# Shaping a minibinder for a GSKIP domain-containing protein

An arginine stands out on the helical surface of this target, a GSKIP domain-containing protein from the Agaricineae fungi. Its positive charge lies between an acidic patch and a strip of hydrophobic side chains.

Target sequence: MSSSSSSFCHTEFQRALKEQAFGIKSFAMVSSSPHQATASIVTLEGSNLLVQLTTQGYSITTTNSDSNRVFETIEDLLQATSPLYIKRRQEVIFAKLSKLS

Starting minibinder, 92 residues: MSEEEEEREKNEEKLRILKKYFRREINRLKKFLKKNISREEKLEAIGAKRARLRNFFKELFRNFGVYPGFDEDLKKLEEEVERELDELEEEV

In silico complex, binder last:
């Protein structure tokens, strides 16, 4: 096992991003501390987002002119920034229904 | 278990999955509408969500609306979703 320590924020963020693998190209955990975790996310559009999770929620730290909007869930953040994520979620739902047919 | 009972159980599970999906979509829209944004931005968000969900219902009817009884469930769900969007639009 690696010697790196995990915080509540890091563990939660990593878990949440693994659940969203269907709707993003990739992610990588960048840093963590007792009170925050930061990850880079490549959206299906190919955009690079630098996202920080704290007790206040998820925020995008990528641009100088961007608003510091805070999202309650990573799903909310991805829906606001990635139209292809929205479409992919519907495709996953559709596939689940097709398996039941 | 009979084939009819198995089919009904499958359709009930499909409907459960869809109700959960649409409930989450509406709740996310509600949270967005509570933000300090303009009336025009709120109406645009409602319209965009409505168009996206209508397109998804068209796909659902095309692919699953041929199953007896399930088309009626889909129609009721679509009407409920449209009603909720109308109510949000009226509150803006």
């Amino acid at each position: 096992m690696s010697s790196s320590s995990s915080s509540f924020c890091h563990t939660e963020f990593q878990r949440a991003l693994k659940e969203q693998a269907f709707g993003i190209k990739s992610f990588a955990m960048v840093s963590s501390s007792p009170h925050q975790a930061t990850a880079s996310i490549v959206t299906l559009e190919g955009s690079n987002l630098l996202v920080q999770l704290t007790t206040q929620g998820y925020s995008i730290t990528t641009t100088n002119s961007d608003s510091n909007r805070v999202f309650e869930t990573i799903e909310d953040l991805l829906q606001a920034t990635s139209p292809l994520y929205i479409k992919r979620r519907q495709e996953v739902i559709f596939a689940k229904l097709s398996k039941l047919s | 278990m009979s084939e009819e009972e198995e089919e009904r159980e499958k359709n009930e599970e499909k409907l459960r999955i869809l109700k959960k999906y649409f409930r989450r979509e509406i709740n996310r829209l509600k949270k967005f509408l509570k933000k300090n944004i303009s009336r025009e931005e709120k109406l645009e968000a409602i319209g965009a969500k409505r168009a996206r969900l209508r397109n998804f219902f068209k796909e659902l009817f095309r692919n699953f609306g041929v199953y007896p009884g399930f088309d009626e469930d889909l129609k009721k769900l679509e009407e409920e979703v449209e009603r909720e969007l109308d109510e949000l639009e009226e509150e803006v």

Every structure and outcome here comes from computation, and none from an assay.

At the start, binder helix 1 lays K14, I17, L18 and Y21 along the strip formed by target I93, L97 and L100. Farther along, binder E25 pairs with the arginine, target R89, while binder R24, R28 and K31 meet the acidic patch of target E72, E75 and D76. Helix 2 of the binder covers target I86, Q90 and F94. Each design is compared with its parent, the best design so far.

Design 1. The E25Y variant is predicted to lose much of the parent's binding strength. In the parent, E25 on helix 1 forms a salt bridge with target R89. Tyrosine is bulkier and uncharged, so it may both crowd the arginine and leave it without a partner. This remains an inference, because the variant cannot be placed reliably on the target.

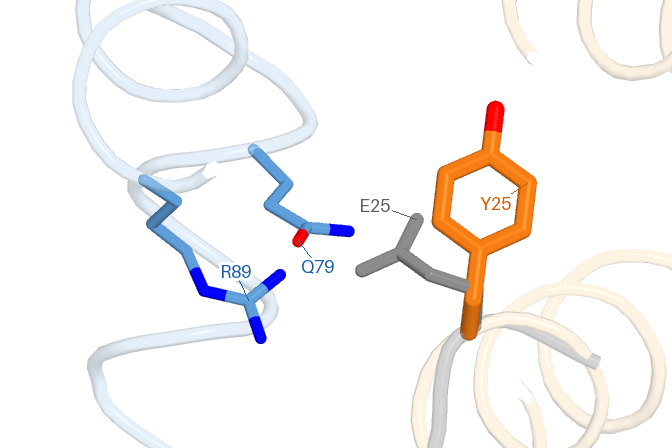
E25Y is overlaid on the parent's pose near target Q79 and R89, with the old side chain gray, the new one orange and target residues blue. In every panel, a dashed line is a polar contact in that particular model; the discussion ignores those that don't recur across predictions.

Design 2. For F64E, the predicted verdict is a loss. F64 on helix 2 rests against target F94, L97 and S98, whereas glutamate reaches only L97. A charged group probably suits this largely hydrophobic surface poorly. Contacts also shift elsewhere, including the loss of a hydrogen bond from binder Y21 to target Q90.

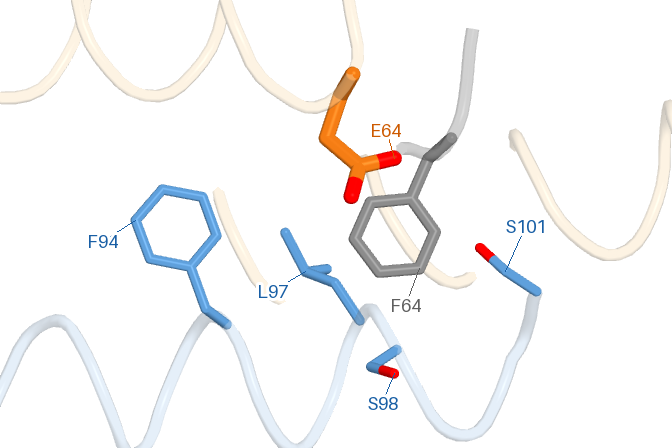
F64E is shown with target F94, L97, S98 and S101.

Design 3. Modelled engagement of the target by R52L/F56Y stays about the same. On helix 2, leucine takes over the arginine's contact with target I86, suggesting that charge is dispensable there. Y56 gains a hydrogen bond to the backbone of target Q90 but gives up target I93. Gains and losses may cancel, and neither swap is kept.

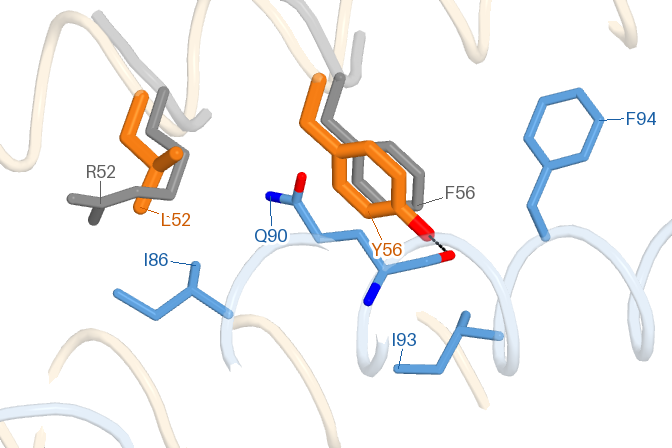
R52L and F56Y are shown with target I86, Q90, I93 and F94.

Design 4. Once R24V/K31L/Y67I is introduced, the predicted interaction weakens. Helix 1 loses the salt bridges from R24 to target E75 and from K31 to target E72 and D76. Loop residue 67 loses only a glancing contact with target S101. Presenting hydrocarbon to the acidic patch is a plausible cause, although the swaps cannot be judged separately.

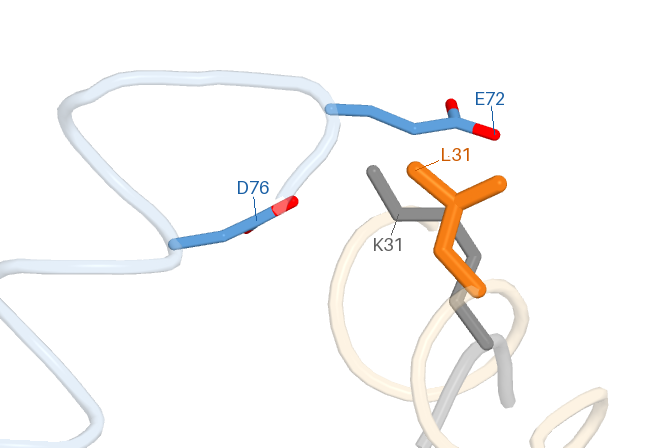
K31L is shown with target E72 and D76.

Design 5. The complex bearing L18F/K49R/R52I is expected to be far looser than the parent's. In the parent, L18 on helix 1 sits against target L97, while on helix 2, K49 grazes target Q79 and R52 meets target I86. No dependable arrangement emerges for the variant. A ring at position 18 might overfill the interface, but either companion swap could contribute.

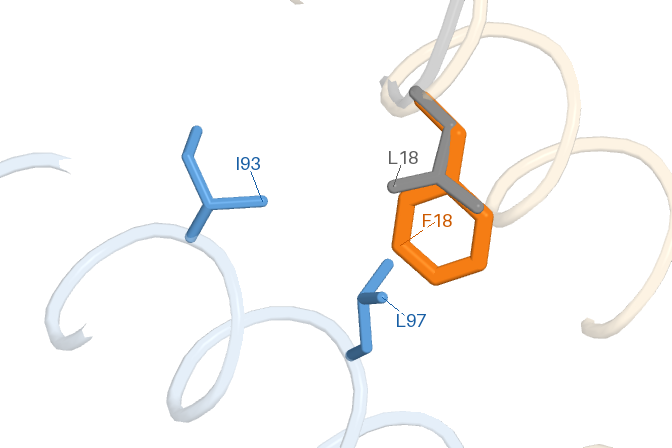
L18F is overlaid on the parent's pose beside target I93 and L97.

Design 6. With E13Q/I17F, predicted binding gets much worse. Both positions lie on helix 1, where E13 touches target L100 and I17 fits against target I93 and L97. Phenylalanine may be too large for the isoleucine's space, though the variant's contacts are uncertain and the glutamine's role is unresolved.

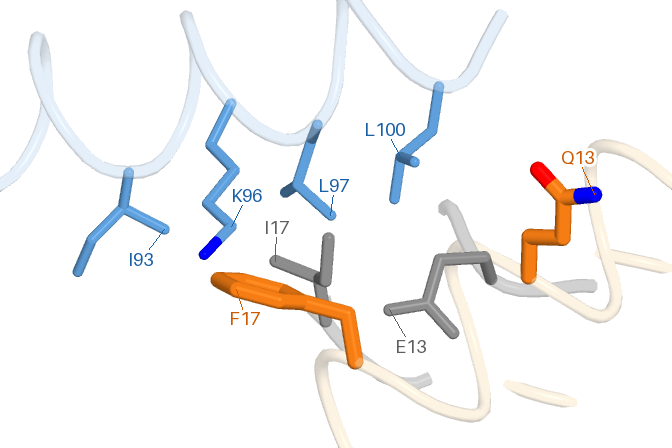
E13Q and I17F are shown with target I93, K96, L97 and L100.

Design 7. The interaction made by K31R is predicted to gain strength over the parent. Arginine preserves the salt bridges from this helix 1 position to target E72 and D76, and it also lies against E72. Its longer reach and broad guanidinium group probably fit the acidic patch more closely than lysine does. K31R is carried forward.

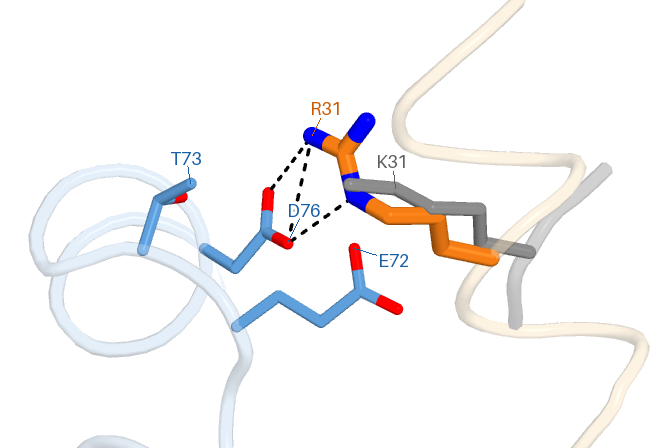
K31R is shown with target E72, T73 and D76.

Design 8. The computed verdict on R52H is a loss. Histidine trades the helix 2 contact with target I86 for a hydrogen bond to target Q90, and binder Y21 no longer leans on target R89. The ring may disturb the fit nearby, but the trade alone does not establish a cause.

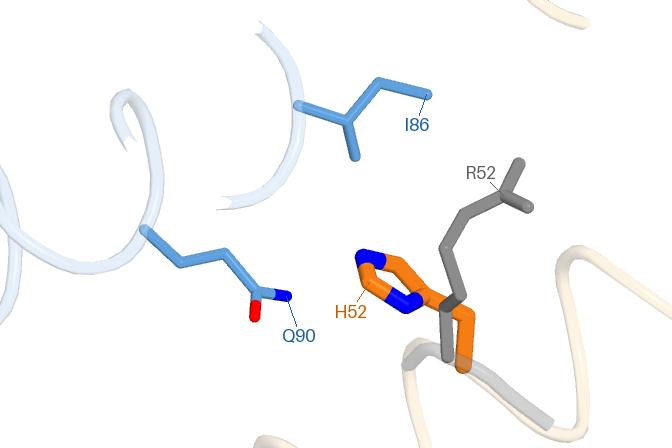
R52H is shown with target I86 and Q90.

Design 9. Predicted engagement by K34R is essentially unchanged. K34 on helix 1 has no lasting contact with the target, whereas arginine forms a salt bridge with target E72. That glutamate already pairs with binder R31, so another partner may add little. The swap is not kept.

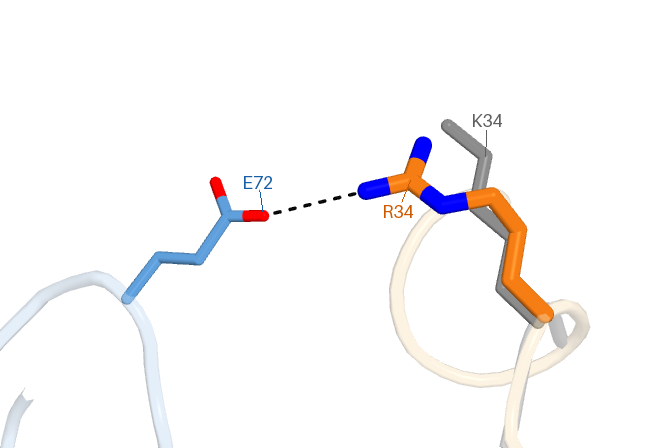
K34R is shown with target E72.

Design 10. Once K14V is introduced, the modelled interaction weakens sharply. K14 on helix 1 lies along target L97 and L100 and forms a hydrogen bond to target S101. The variant has no trustworthy placement, but valine is probably too short to cover those leucines, and its side chain cannot form a hydrogen bond. It also favors helices less than lysine does.

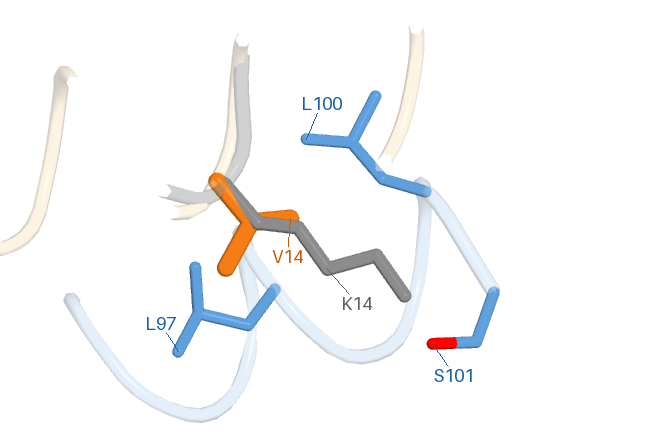
K14V is overlaid on the parent's pose beside target L97, L100 and S101.

Design 11. The L18V/F56Y complex is predicted to be much looser than the parent's. The swaps alter L18, against target L97, and F56, against target Q90 and I93, and the new contacts cannot be assigned. Because F56Y is tolerated alongside R52L in design 3, suspicion falls on valine, which may not reach across from helix 1 as leucine does.

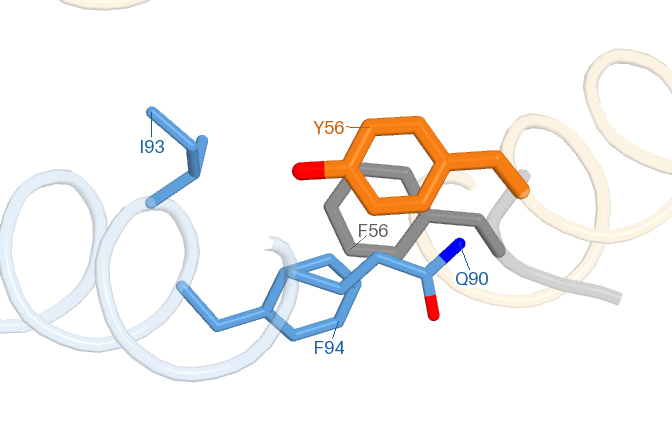
F56Y is shown with target Q90, I93 and F94.

Design 12. With E13F/L53Q/F56V, computed binding gets far worse. In the parent, E13 meets target L100, F56 meets target Q90 and I93, and L53 makes no sustained target contact. Valine removes an aromatic surface, glutamine might unsettle helix 2, and phenylalanine adds bulk to helix 1. Without a reliable structure, these possibilities all remain open.

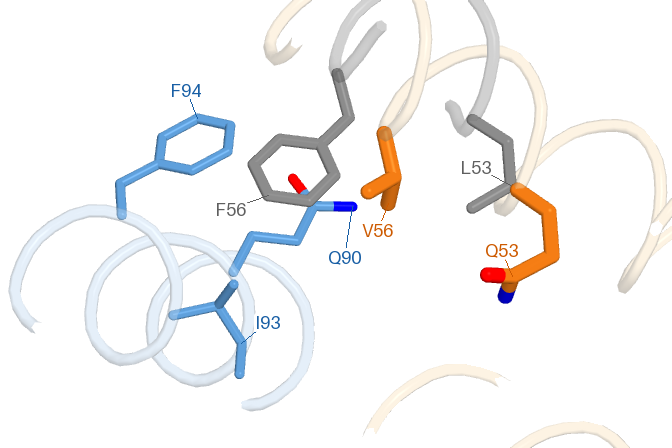
L53Q and F56V are shown with target Q90, I93 and F94.

Design 13. The I37L/K49Y variant gains predicted binding strength over the parent. Where K49 on helix 2 only brushes target Q79, tyrosine forms a hydrogen bond to it, and binder E25 and R28 now do likewise. Loop residue 37, previously out of contact, just reaches target N68. The polar network around the glutamine is the likelier explanation, but neither swap is tested alone. Both are carried forward.

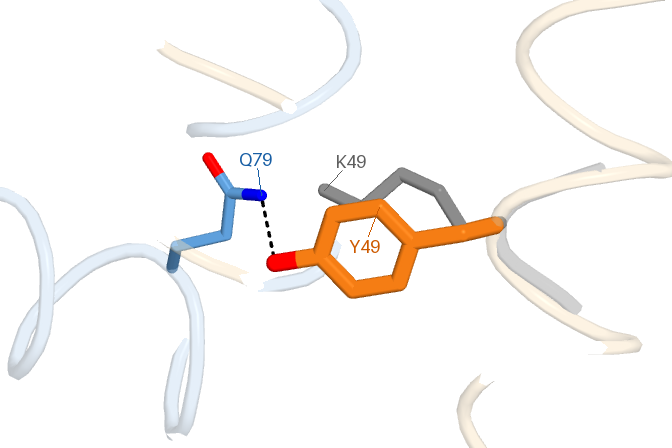
K49Y is shown with target Q79.

Design 14. For E3P/R16K/R24E, the predicted verdict is a gain. All three lie in helix 1, where positions 3 and 16 have no stable target contact before or after. In the parent, R24 skims the like-charged target R89, whereas E24 forms a salt bridge with it. Turning repulsion into attraction plausibly helps, even as binder R31 loses its bridge to target E72, though the swap is not isolated. All three are carried forward.

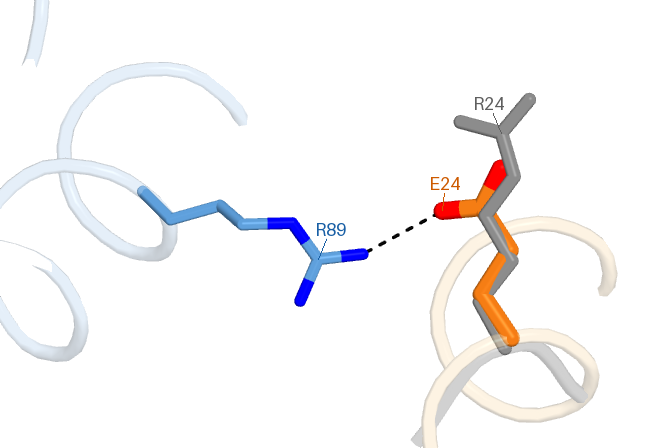
R24E is shown with target R89.

Design 15. Engagement by R52N is expected to remain about level with the parent. The shorter asparagine only grazes target I86 and Q90, giving up the arginine's packing against I86. That packing therefore seems dispensable, and its loss alone is unlikely to explain the histidine result in design 8. The parent is retained.

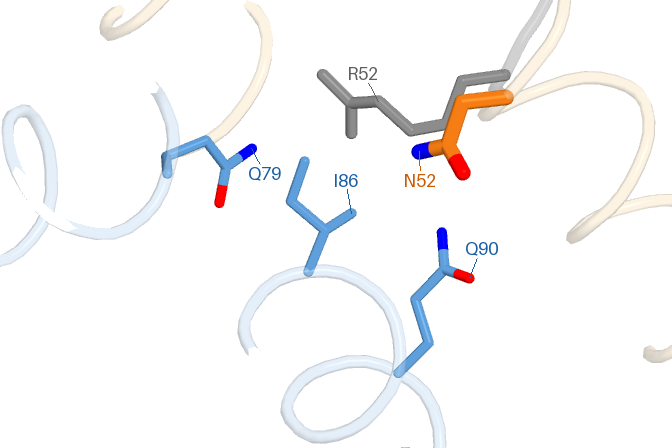
R52N is shown with target Q79, I86 and Q90.

Design 16. Once R28S/K35Q/R52N is introduced, the predicted interaction persists much as before. On helix 1, serine replaces a salt bridge to target D76 with hydrogen bonds to target D76 and Q79, and removes a positive charge near target R89. In the loop, Q35 keeps a bond to the backbone of target V70 but releases target N68. Binder N52 bonds to target Q90. These exchanges may balance, and none is kept.

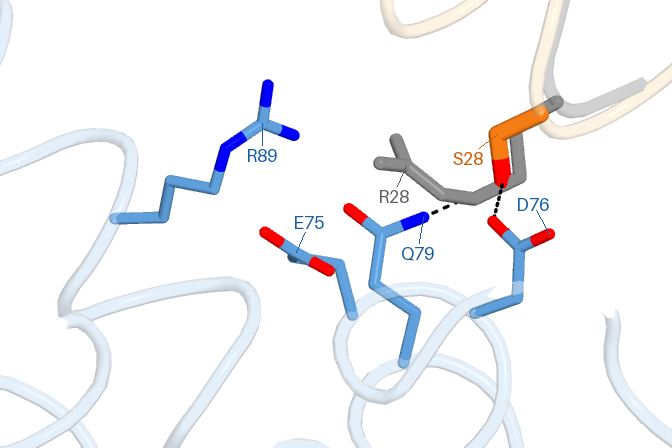
R28S is shown with target E75, D76, Q79 and R89.

Design 17. The complex bearing E7R/K35Q/Y67S is modelled as about as tight as the parent's. Loop residue 35 shifts from target N68 and V70 to target R69, and S67 loses the tyrosine's contact with target S101. Position 7 on helix 1 stays out of contact. These edges of the interface appear adaptable, and the parent stands.

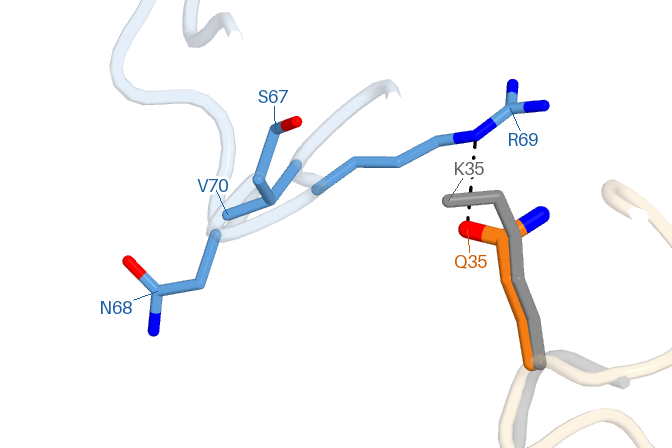
K35Q is shown with target S67, N68, R69 and V70.

Design 18. With N63R/E78K, predicted binding stays about where it was. Arginine on helix 2 rests against target F94 as asparagine does, and position 78 on helix 3 makes no regular target contact with either charge. Neither swap appears to add an interaction, and neither is kept.

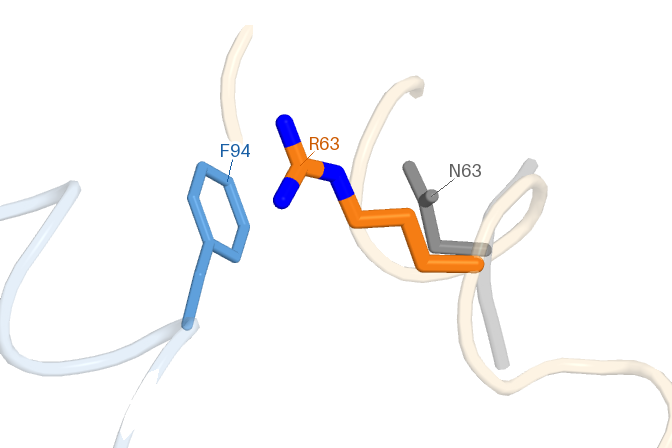
N63R is shown with target F94.

The best design overall is design 14, which carries E3P/R16K/R24E/K31R/I37L/K49Y and is predicted to bind far better than the start, with a confidently modelled interface.

Final sequence: MSPEEEEREKNEEKLKILKKYFREEINRLKRFLKKNLSREEKLEAIGAYRARLRNFFKELFRNFGVYPGFDEDLKKLEEEVERELDELEEEV

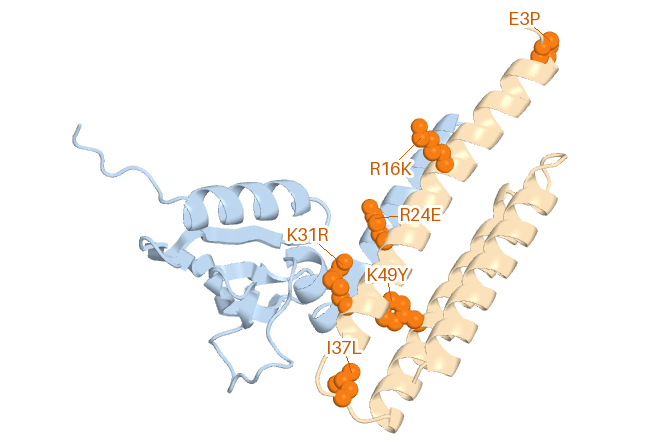
The final complex shows the target in pale blue and the binder in pale orange, with side chains that differ from the start as orange spheres.

For this target, the predictions favor a closely fitted cover over the hydrophobic strip of I93, F94, L97 and L100. The binder supplies it with the long K14, aliphatic I17 and L18, and aromatic Y21, F56 and F64. Valine at 14 and glutamate at 64 are each disfavored alone. Every design that resizes I17 or L18, or shrinks F56, also fares much worse, although always in company with other swaps.

Across the polar half of the site, the predictions favor matching each local charge. That means glutamates at binder positions 24 and 25 for target R89, arginine at binder 31 for target E72 and D76, and hydrogen-bond partners for target Q79. Binder Y49, introduced together with L37, may be one such partner, although its bond does not persist in the final model. Replacing E25 or the positive charge at 31 with an uncharged, largely hydrophobic side chain is best avoided, as is histidine at 52. The swaps tried at binder 34, 35 and 63 offer little predicted benefit.